Sequence variants of a nanobody against UPF0235 protein CMN55_05465

The target is UPF0235 protein CMN55_05465 from Sneathiella, and the binder is a nanobody; residues are numbered sequentially along each chain as shown.

Target sequence: MTLPVRRGAAGAFLDIRLTPGAAQNRIEEIFMDGDGRVRLKVKVTAIPEKGKANEALVKLLAKSLKCGKGRIEVAAGKLDRNKTVLVLGDPAETEIDIKKWLETV

Starting nanobody, the first baseline: QVQLVESGGGLVRTGGSLRLSCAASGSNANIVIAKWYRQAPGLQREWIATIYSQGRVEYASSVEGRFTGSRENEETVYLYLNNLEPEDTAVYYCEVLIFEENRFYWGQGTQVTVSS

Structure prediction before any mutation:
Amino acid sequence: MTLPVRRGAAGAFLDIRLTPGAAQNRIEEIFMDGDGRVRLKVKVTAIPEKGKANEALVKLLAKSLKCGKGRIEVAAGKLDRNKTVLVLGDPAETEIDIKKWLETV
Amino acid sequence: QVQLVESGGGLVRTGGSLRLSCAASGSNANIVIAKWYRQAPGLQREWIATIYSQGRVEYASSVEGRFTGSRENEETVYLYLNNLEPEDTAVYYCEVLIFEENRFYWGQGTQVTVSS
Repeated sequence: MTLPVRRGAAGAFLDIRLTPGAAQNRIEEIFMDGDGRVRLKVKVTAIPEKGKANEALVKLLAKSLKCGKGRIEVAAGKLDRNKTVLVLGDPAETEIDIKKWLETV
Repeated sequence: QVQLVESGGGLVRTGGSLRLSCAASGSNANIVIAKWYRQAPGLQREWIATIYSQGRVEYASSVEGRFTGSRENEETVYLYLNNLEPEDTAVYYCEVLIFEENRFYWGQGTQVTVSS
């Protein structure tokens, strides 16, 4: 099974499909998008205005990963629903940690 | 090909101000994280600020309150140097993580000289 995580130079990248304005904040399933890329589906209640949805995404991921918000950056897709998040840390360790975390969501 | 260009250094009197610029150029050159460093002659390179992807900035205590980092857009960041003192004289460098290349790039540095 392909996972939406890959090693980066400063940590690990996590590919996200974000749905803002949802009924509740939830980390949902992994799915294959129409472009063949695997993404983690995430819903946030925040509206998609002035970075509010991105802030909510970072907060939700940090809470679930049990890490500080300062470790999580929106690396690509800041204005898109399809985003790439960078989780800062040792690249190899962080990739492994996220793969393990994906088993629990 | 990504190229990183630093600019804005120069000679300024004590109490003066400068704006340093760090710009990535090339096809699809998006800065995820930008870090500013400085190195005075005979001293170790010192981290002074980190500008994050969403515009948040962390500062070293030595410059907090006097220096302000900002992100102009995906390709350019600034460092505003205010109330400069002779001790701020150094070569200032930026180090940036470029998303598309998944690697860090260093600039060649820009000299800041503060006269008394």

Structures and binding effects alike are computed, not measured, and may be wrong.

1. The first variant carries S53N, in CDR2, and its predicted affinity falls. In the baseline, the Ser53 side chain hydrogen-bonds to the target's Glu73 and to the backbone of its Val74, while the Ser53 backbone bonds to Glu73 and Lys78. Asn53 keeps the backbone bonds and the one to Val74, but its side chain exchanges Glu73 for Lys78. Binder Arg56 also gains a hydrogen bond to the backbone of the target's Gly70. The likely reason for the loss is that the larger Asn gives up serine's close fit against Glu73. The baseline keeps Ser53.

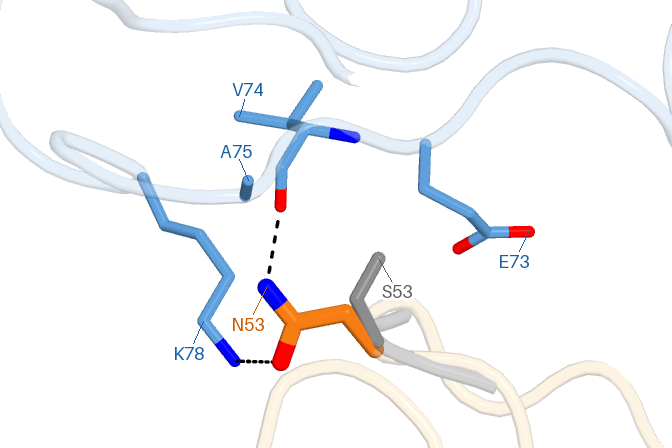
Close-up of S53N, with the old side chain in gray, the new one in orange and the target's Glu73, Val74, Ala75 and Lys78 in blue. Each close-up shows one of several predicted models, with close polar atoms joined by dashes; a bond that most other predictions lack is treated as absent in the text.

2. With the substitution Q54L, also in CDR2, the nanobody is predicted to bind more tightly. Gln54 makes only marginal contact with the target. Leu54 packs firmly against the target's Asn54, Glu55, Val74 and Lys78, and binder Ile33 now packs on Glu73. A plausible reason is that a hydrophobic side chain gains more from being covered here than a polar one does. Leu54 enters the baseline.

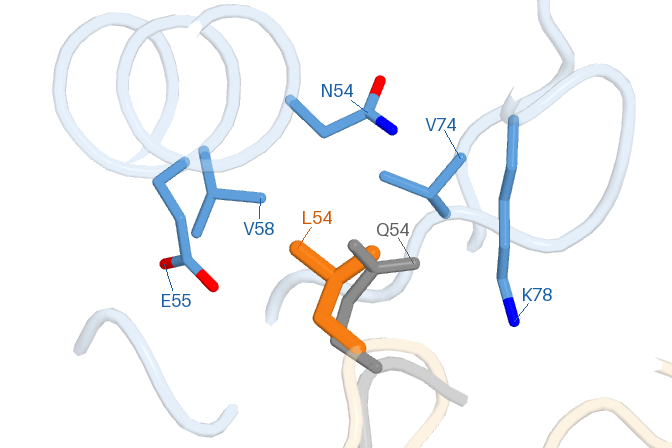
Close-up of Q54L beside the target's Asn54, Glu55, Val58, Val74 and Lys78.

3. I33N in CDR1 and F99H in CDR3 are made together, and predicted affinity falls sharply. In the baseline, Ile33 packs on the target's Glu73 and Leu88, and Phe99 on its Phe13, Ala75, Ala76 and Thr84. Neither new side chain is placed reliably in the model, so its contacts cannot explain the result. Replacing two hydrophobic residues with more polar ones probably weakens the packing, but the pair does not show which change matters more. The baseline is unchanged.

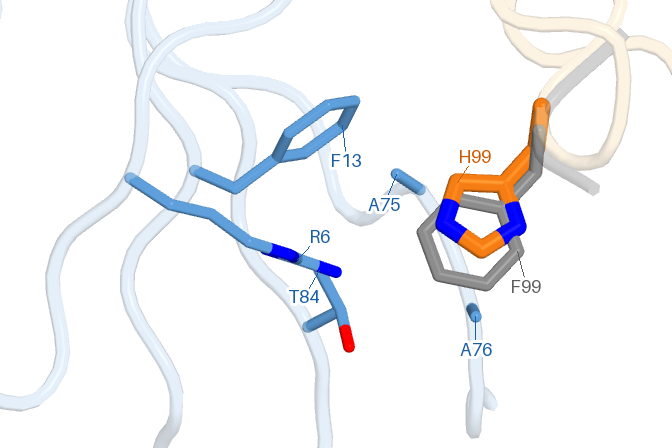
Close-up of F99H, from the variant that also carries I33N, with the target's Arg6, Phe13, Ala75, Ala76 and Thr84.

4. S53M is predicted to bind much more weakly. Serine's hydrogen bonds to Glu73, Val74 and Lys78 are the contacts at stake, but the model gives no dependable position for Met53, so what replaces them is unknown. One certain difference is that methionine's side chain cannot donate a hydrogen bond as serine's can, and it is much larger. Ser53 stays in the baseline.

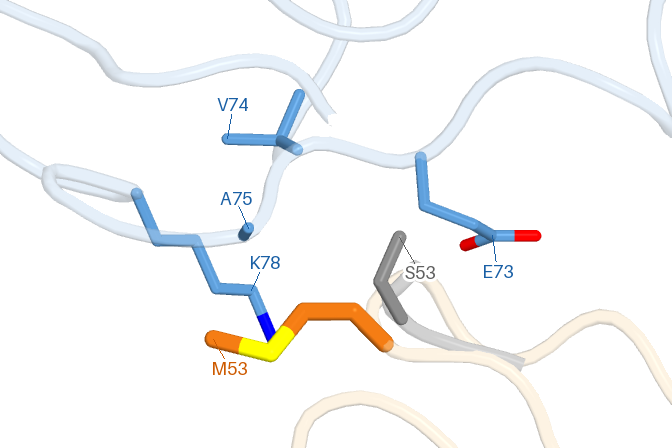
Close-up of S53M near the target's Glu73, Val74, Ala75 and Lys78.

5. In the next variant, N102D alters CDR3, and predicted affinity rises. The listed contacts do not explain it: Asn102 and Asp102 alike pack on the target's Gly8, Ala9 and Phe13, and the side chain of each hydrogen-bonds to the backbone of Ala9. The new negative charge may suit a stretch of target that includes Arg6 and Arg7, although no salt bridge appears. Asp102 joins the baseline.

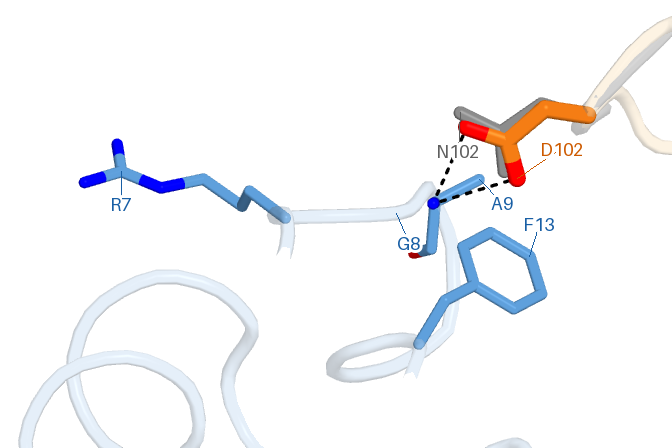
Close-up of N102D with the target's Arg7, Gly8, Ala9 and Phe13.

6. Y52H and E58D, both in CDR2, are introduced together, and the variant is predicted to bind more tightly. Tyr52 packs on the target's Glu73; His52 does the same and adds a hydrogen bond to it. Residue 58 has no steady contact with the target before or after. Elsewhere, binder Val32 gains packing on Glu73, while Ile33 loses its packing on Leu88. The added polar contact with Glu73 is a reasonable explanation, but the two effects are not separated here. Both substitutions are carried forward.

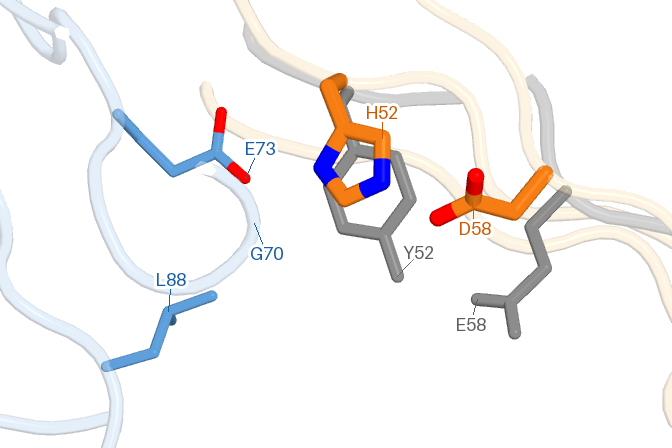
Close-up of Y52H and E58D with the target's Gly70, Glu73 and Leu88.

7. For S53Y, predicted affinity drops sharply. Tyr53 packs on the target's Val74, Ala75 and Lys78, but only its backbone bond to Glu73 survives. The backbone bond to Lys78 is gone, as are both side-chain hydrogen bonds. Nearby, Val32 loses its packing on Glu73 and Leu54 its packing on Glu55, while Ile33 gains packing on Glu73. The aromatic ring is probably too bulky for the space serine occupies. The baseline does not change.

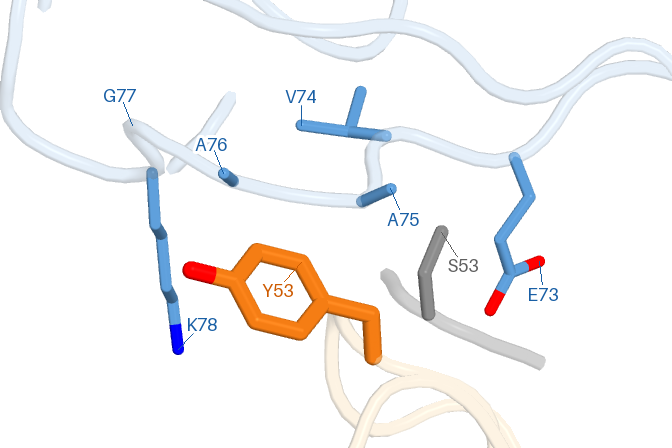
Close-up of S53Y with the target's Glu73, Val74, Ala75, Ala76, Gly77 and Lys78.

8. F99S, in CDR3, is predicted to bind more weakly. Phe99 packs across the target's Phe13, Ala75, Ala76 and Thr84. Ser99 loses all of that packing and gains one side-chain hydrogen bond to the backbone of Ala75. The inference is that a single polar contact does not repay the loss of a large aromatic surface. Phe99 is retained.

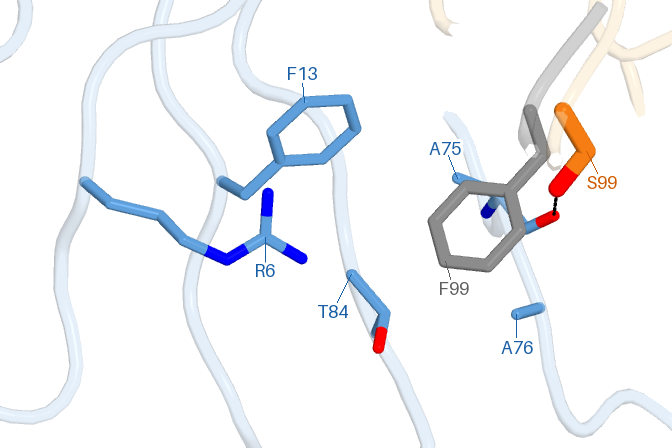
Close-up of F99S with the target's Arg6, Phe13, Ala75, Ala76 and Thr84.

9. Substitution S53D brings a large fall in predicted affinity. Asp53 forms a salt bridge with the target's Lys78 and keeps its side-chain bond to the backbone of Val74. It loses the side-chain hydrogen bond to Glu73 and the backbone bond to Lys78. Its negative charge also sits against Glu73, which is itself acidic, and that repulsion may outweigh the salt bridge. The baseline still has Ser53.

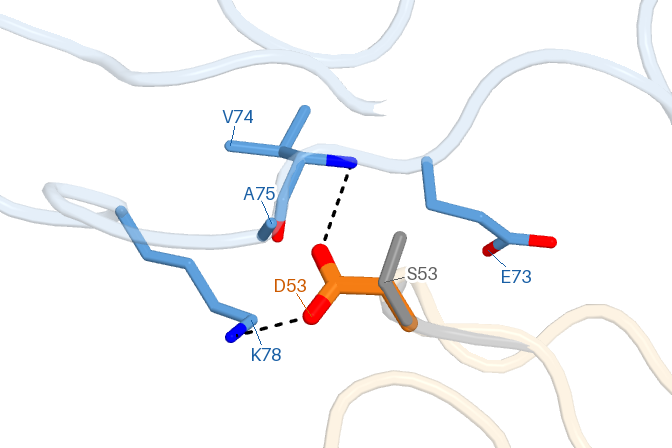
Close-up of S53D with the target's Glu73, Val74, Ala75 and Lys78.

10. The variant S53Q is likewise predicted to bind much more weakly. Gln53 packs on the target's Val74 and Lys78, yet makes no side-chain hydrogen bond, and of the backbone bonds only the one to Glu73 remains. Although glutamine is polar, its greater length probably prevents it from reproducing serine's short-range contacts. It is not adopted.

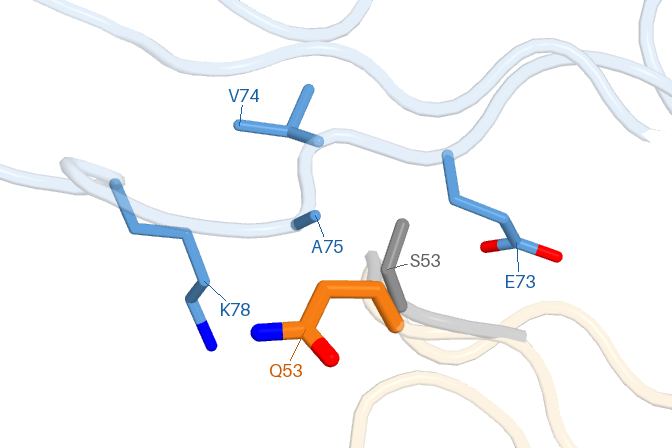
Close-up of S53Q with the target's Glu73, Val74, Ala75 and Lys78.

11. L54A and R56N are combined within CDR2, and predicted affinity falls steeply. Leu54 packs on the target's Asn54, Glu55, Val74 and Lys78; Ala54 reaches none of them steadily. Arg56 has only marginal contact with Lys69 and Gly70, and Asn56 has none. Alanine is probably too small to fill leucine's place, though a share of the loss may belong to R56N. The baseline keeps Leu54 and Arg56.

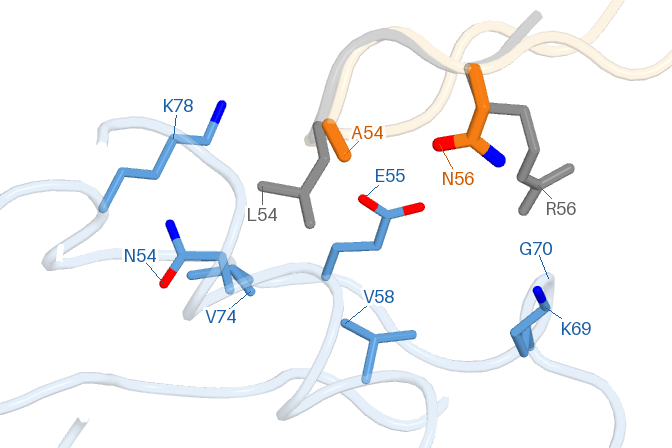
Close-up of L54A and R56N with the target's Asn54, Glu55, Val58, Lys69, Gly70, Val74 and Lys78.

12. H52M lowers predicted affinity. Met52 still packs on the target's Glu73 but loses the hydrogen bond that His52 makes to it. Around it, Ile33 gains packing on Glu73 as Val32 loses it. Because this substitution stands alone, it supports the inference that a polar partner for Glu73 is useful at position 52. His52 remains.

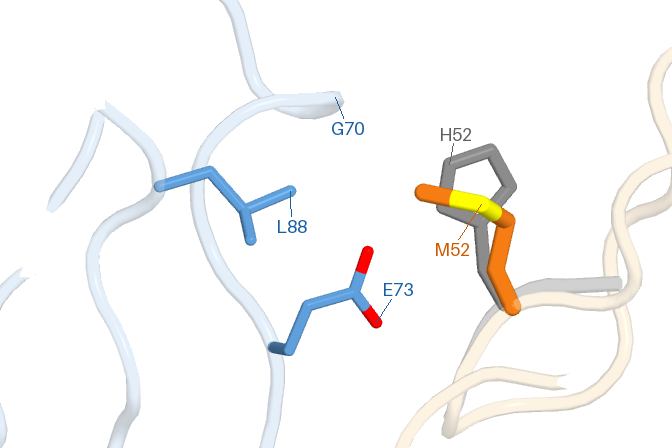
Close-up of H52M with the target's Gly70, Glu73 and Leu88.

13. When F104I is made in CDR3, predicted affinity is essentially unchanged. Phe104 packs on the target's Ala9 and Ala10, whereas Ile104 has no steady contact with either. The packing lost is probably worth little to the predicted binding. With no gain to carry forward, the baseline retains Phe104.

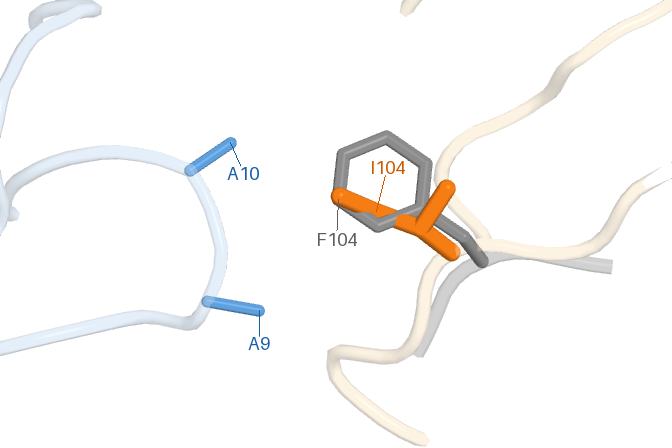
Close-up of F104I with the target's Ala9 and Ala10.

14. D102E is predicted to bind more weakly. Glu102 gains a salt bridge with the target's Arg6 and still packs on Phe13. In return it gives up packing on Gly8 and Ala9, along with the side-chain hydrogen bond to the Ala9 backbone. The charge is the same, so the longer side chain is the likely cause: it reaches Arg6 at the expense of the closer contacts. Asp102 is kept.

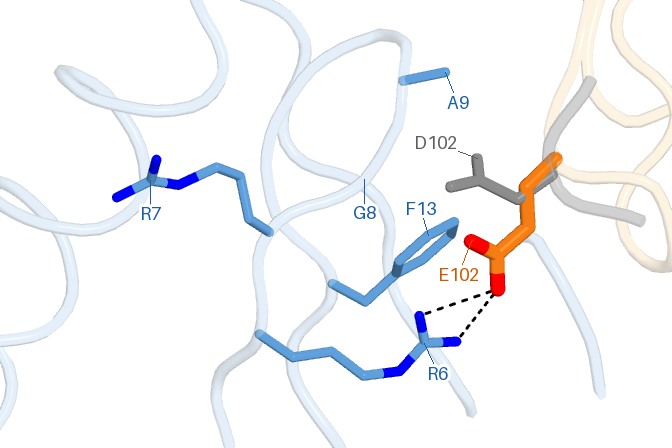
Close-up of D102E with the target's Arg6, Arg7, Gly8, Ala9 and Phe13.

15. F104L leaves predicted affinity about where it was. Like isoleucine at this position, Leu104 loses steady contact with the target's Ala9 and Ala10; Ile33 meanwhile gains packing on Glu73. The aromatic ring at the edge of CDR3 therefore seems dispensable in the model. The baseline stays as it is.

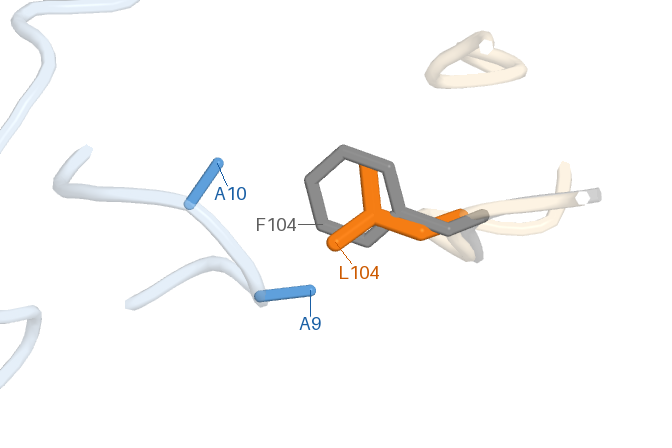
Close-up of F104L with the target's Ala9 and Ala10.

16. H52Y and F99P are made together, and the result is a large drop in predicted affinity. Tyr52 packs on the target's Glu73 without histidine's hydrogen bond. Pro99 still touches Phe13 and Ala75 but loses Ala76 and Thr84. Ile33 gains packing on Glu73 and Leu88, which does not compensate. Proline's smaller, non-aromatic side chain probably covers less of the hydrophobic surface, but the two effects cannot be divided. Neither substitution is kept.

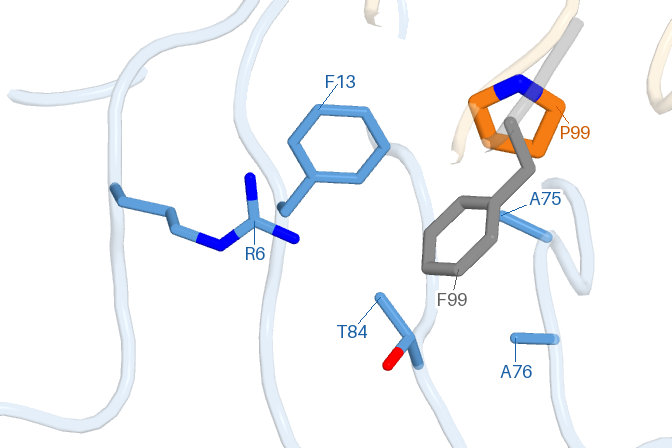
Close-up of F99P, from the variant that also carries H52Y, with the target's Arg6, Phe13, Ala75, Ala76 and Thr84.

17. S53R is predicted to bind far more weakly. The Arg53 side chain hydrogen-bonds to the backbone of the target's Val74 and Ala75, but loses serine's bond to Glu73, and the backbone bond to Lys78 disappears. Binder Glu74 also stops packing on Lys78. Besides its size, arginine brings a positive charge close to Lys78, which is probably unfavorable. Ser53 holds its place.

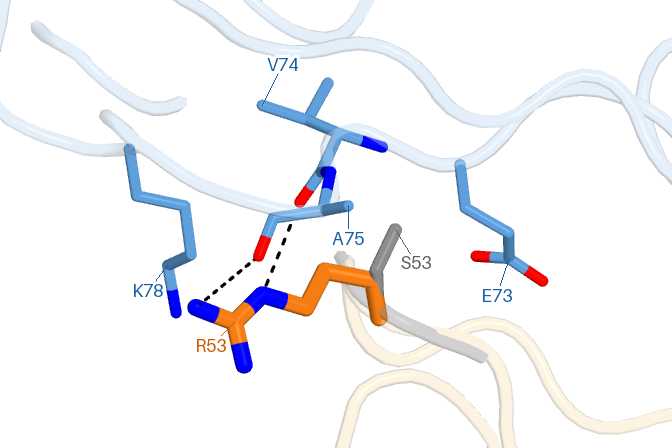
Close-up of S53R with the target's Glu73, Val74, Ala75 and Lys78.

18. S53W, too, causes a steep fall in predicted affinity. Trp53 packs on the target's Glu73, Val74 and Lys78 and keeps a side-chain bond to the Val74 backbone, but the side-chain bond to Glu73 and the backbone bond to Lys78 are lost. Leu54 shifts from Lys78 toward Val58, and Glu74 no longer packs on Lys78. The bulk of tryptophan probably disturbs its neighbors. The baseline is not replaced.

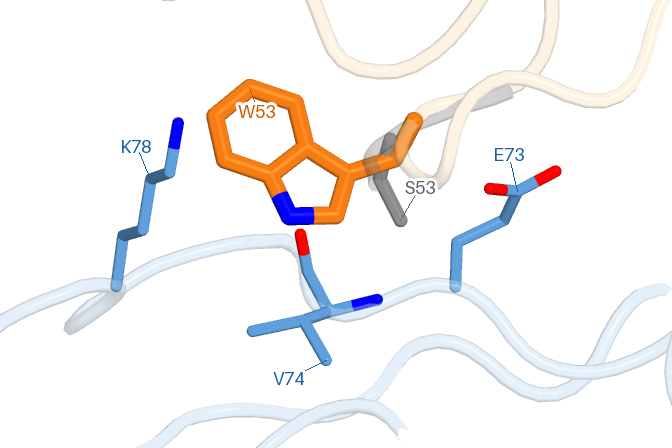
Close-up of S53W with the target's Glu73, Val74 and Lys78.

The best design overall is therefore the baseline that carries Q54L, N102D, Y52H and E58D. It is predicted to bind far more tightly than the starting nanobody.

Final nanobody: QVQLVESGGGLVRTGGSLRLSCAASGSNANIVIAKWYRQAPGLQREWIATIHSLGRVDYASSVEGRFTGSRENEETVYLYLNNLEPEDTAVYYCEVLIFEEDRFYWGQGTQVTVSS

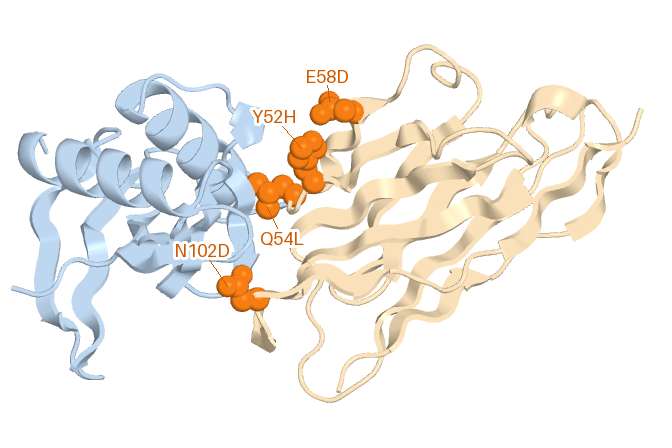
The whole final complex, with the target in pale blue, the binder in pale orange and the side chains that differ from the start as orange spheres.

What the predictions favor against this target is a close polar fit around Glu73 and Lys78, flanked by hydrophobic packing. Position 53 is the most demanding: it calls for a small serine that hydrogen-bonds to Glu73 and the Val74 backbone. Every larger replacement tried is predicted to be weaker, whether polar, charged, hydrophobic or aromatic, and asparagine costs the least. New contacts there, even a salt bridge with Lys78, do not make up for the loss.

Position 54 favors leucine over glutamine, and probably over alanine, which is tried only alongside R56N. Position 52 favors a side chain that both packs on and hydrogen-bonds to Glu73; histidine does better than methionine, while its advantage over tyrosine is seen only in paired substitutions. Position 99 wants a large aromatic side chain against Phe13, Ala75, Ala76 and Thr84. Serine is weaker there, and histidine and proline appear only in weaker pairs. Position 102 favors the short, acidic aspartate over both asparagine and the longer glutamate.

Position 104 is tolerant, with phenylalanine, isoleucine and leucine nearly equivalent. The value of Ile33 and the effect of E58D remain unresolved, since each is changed only in company. Binder Glu74, which forms a salt bridge with Lys78, is never varied, so keeping it is a sensible precaution rather than a tested lesson. The main things to avoid are bulk or added charge at position 53 and the loss of hydrophobic surface at positions 54 and 99.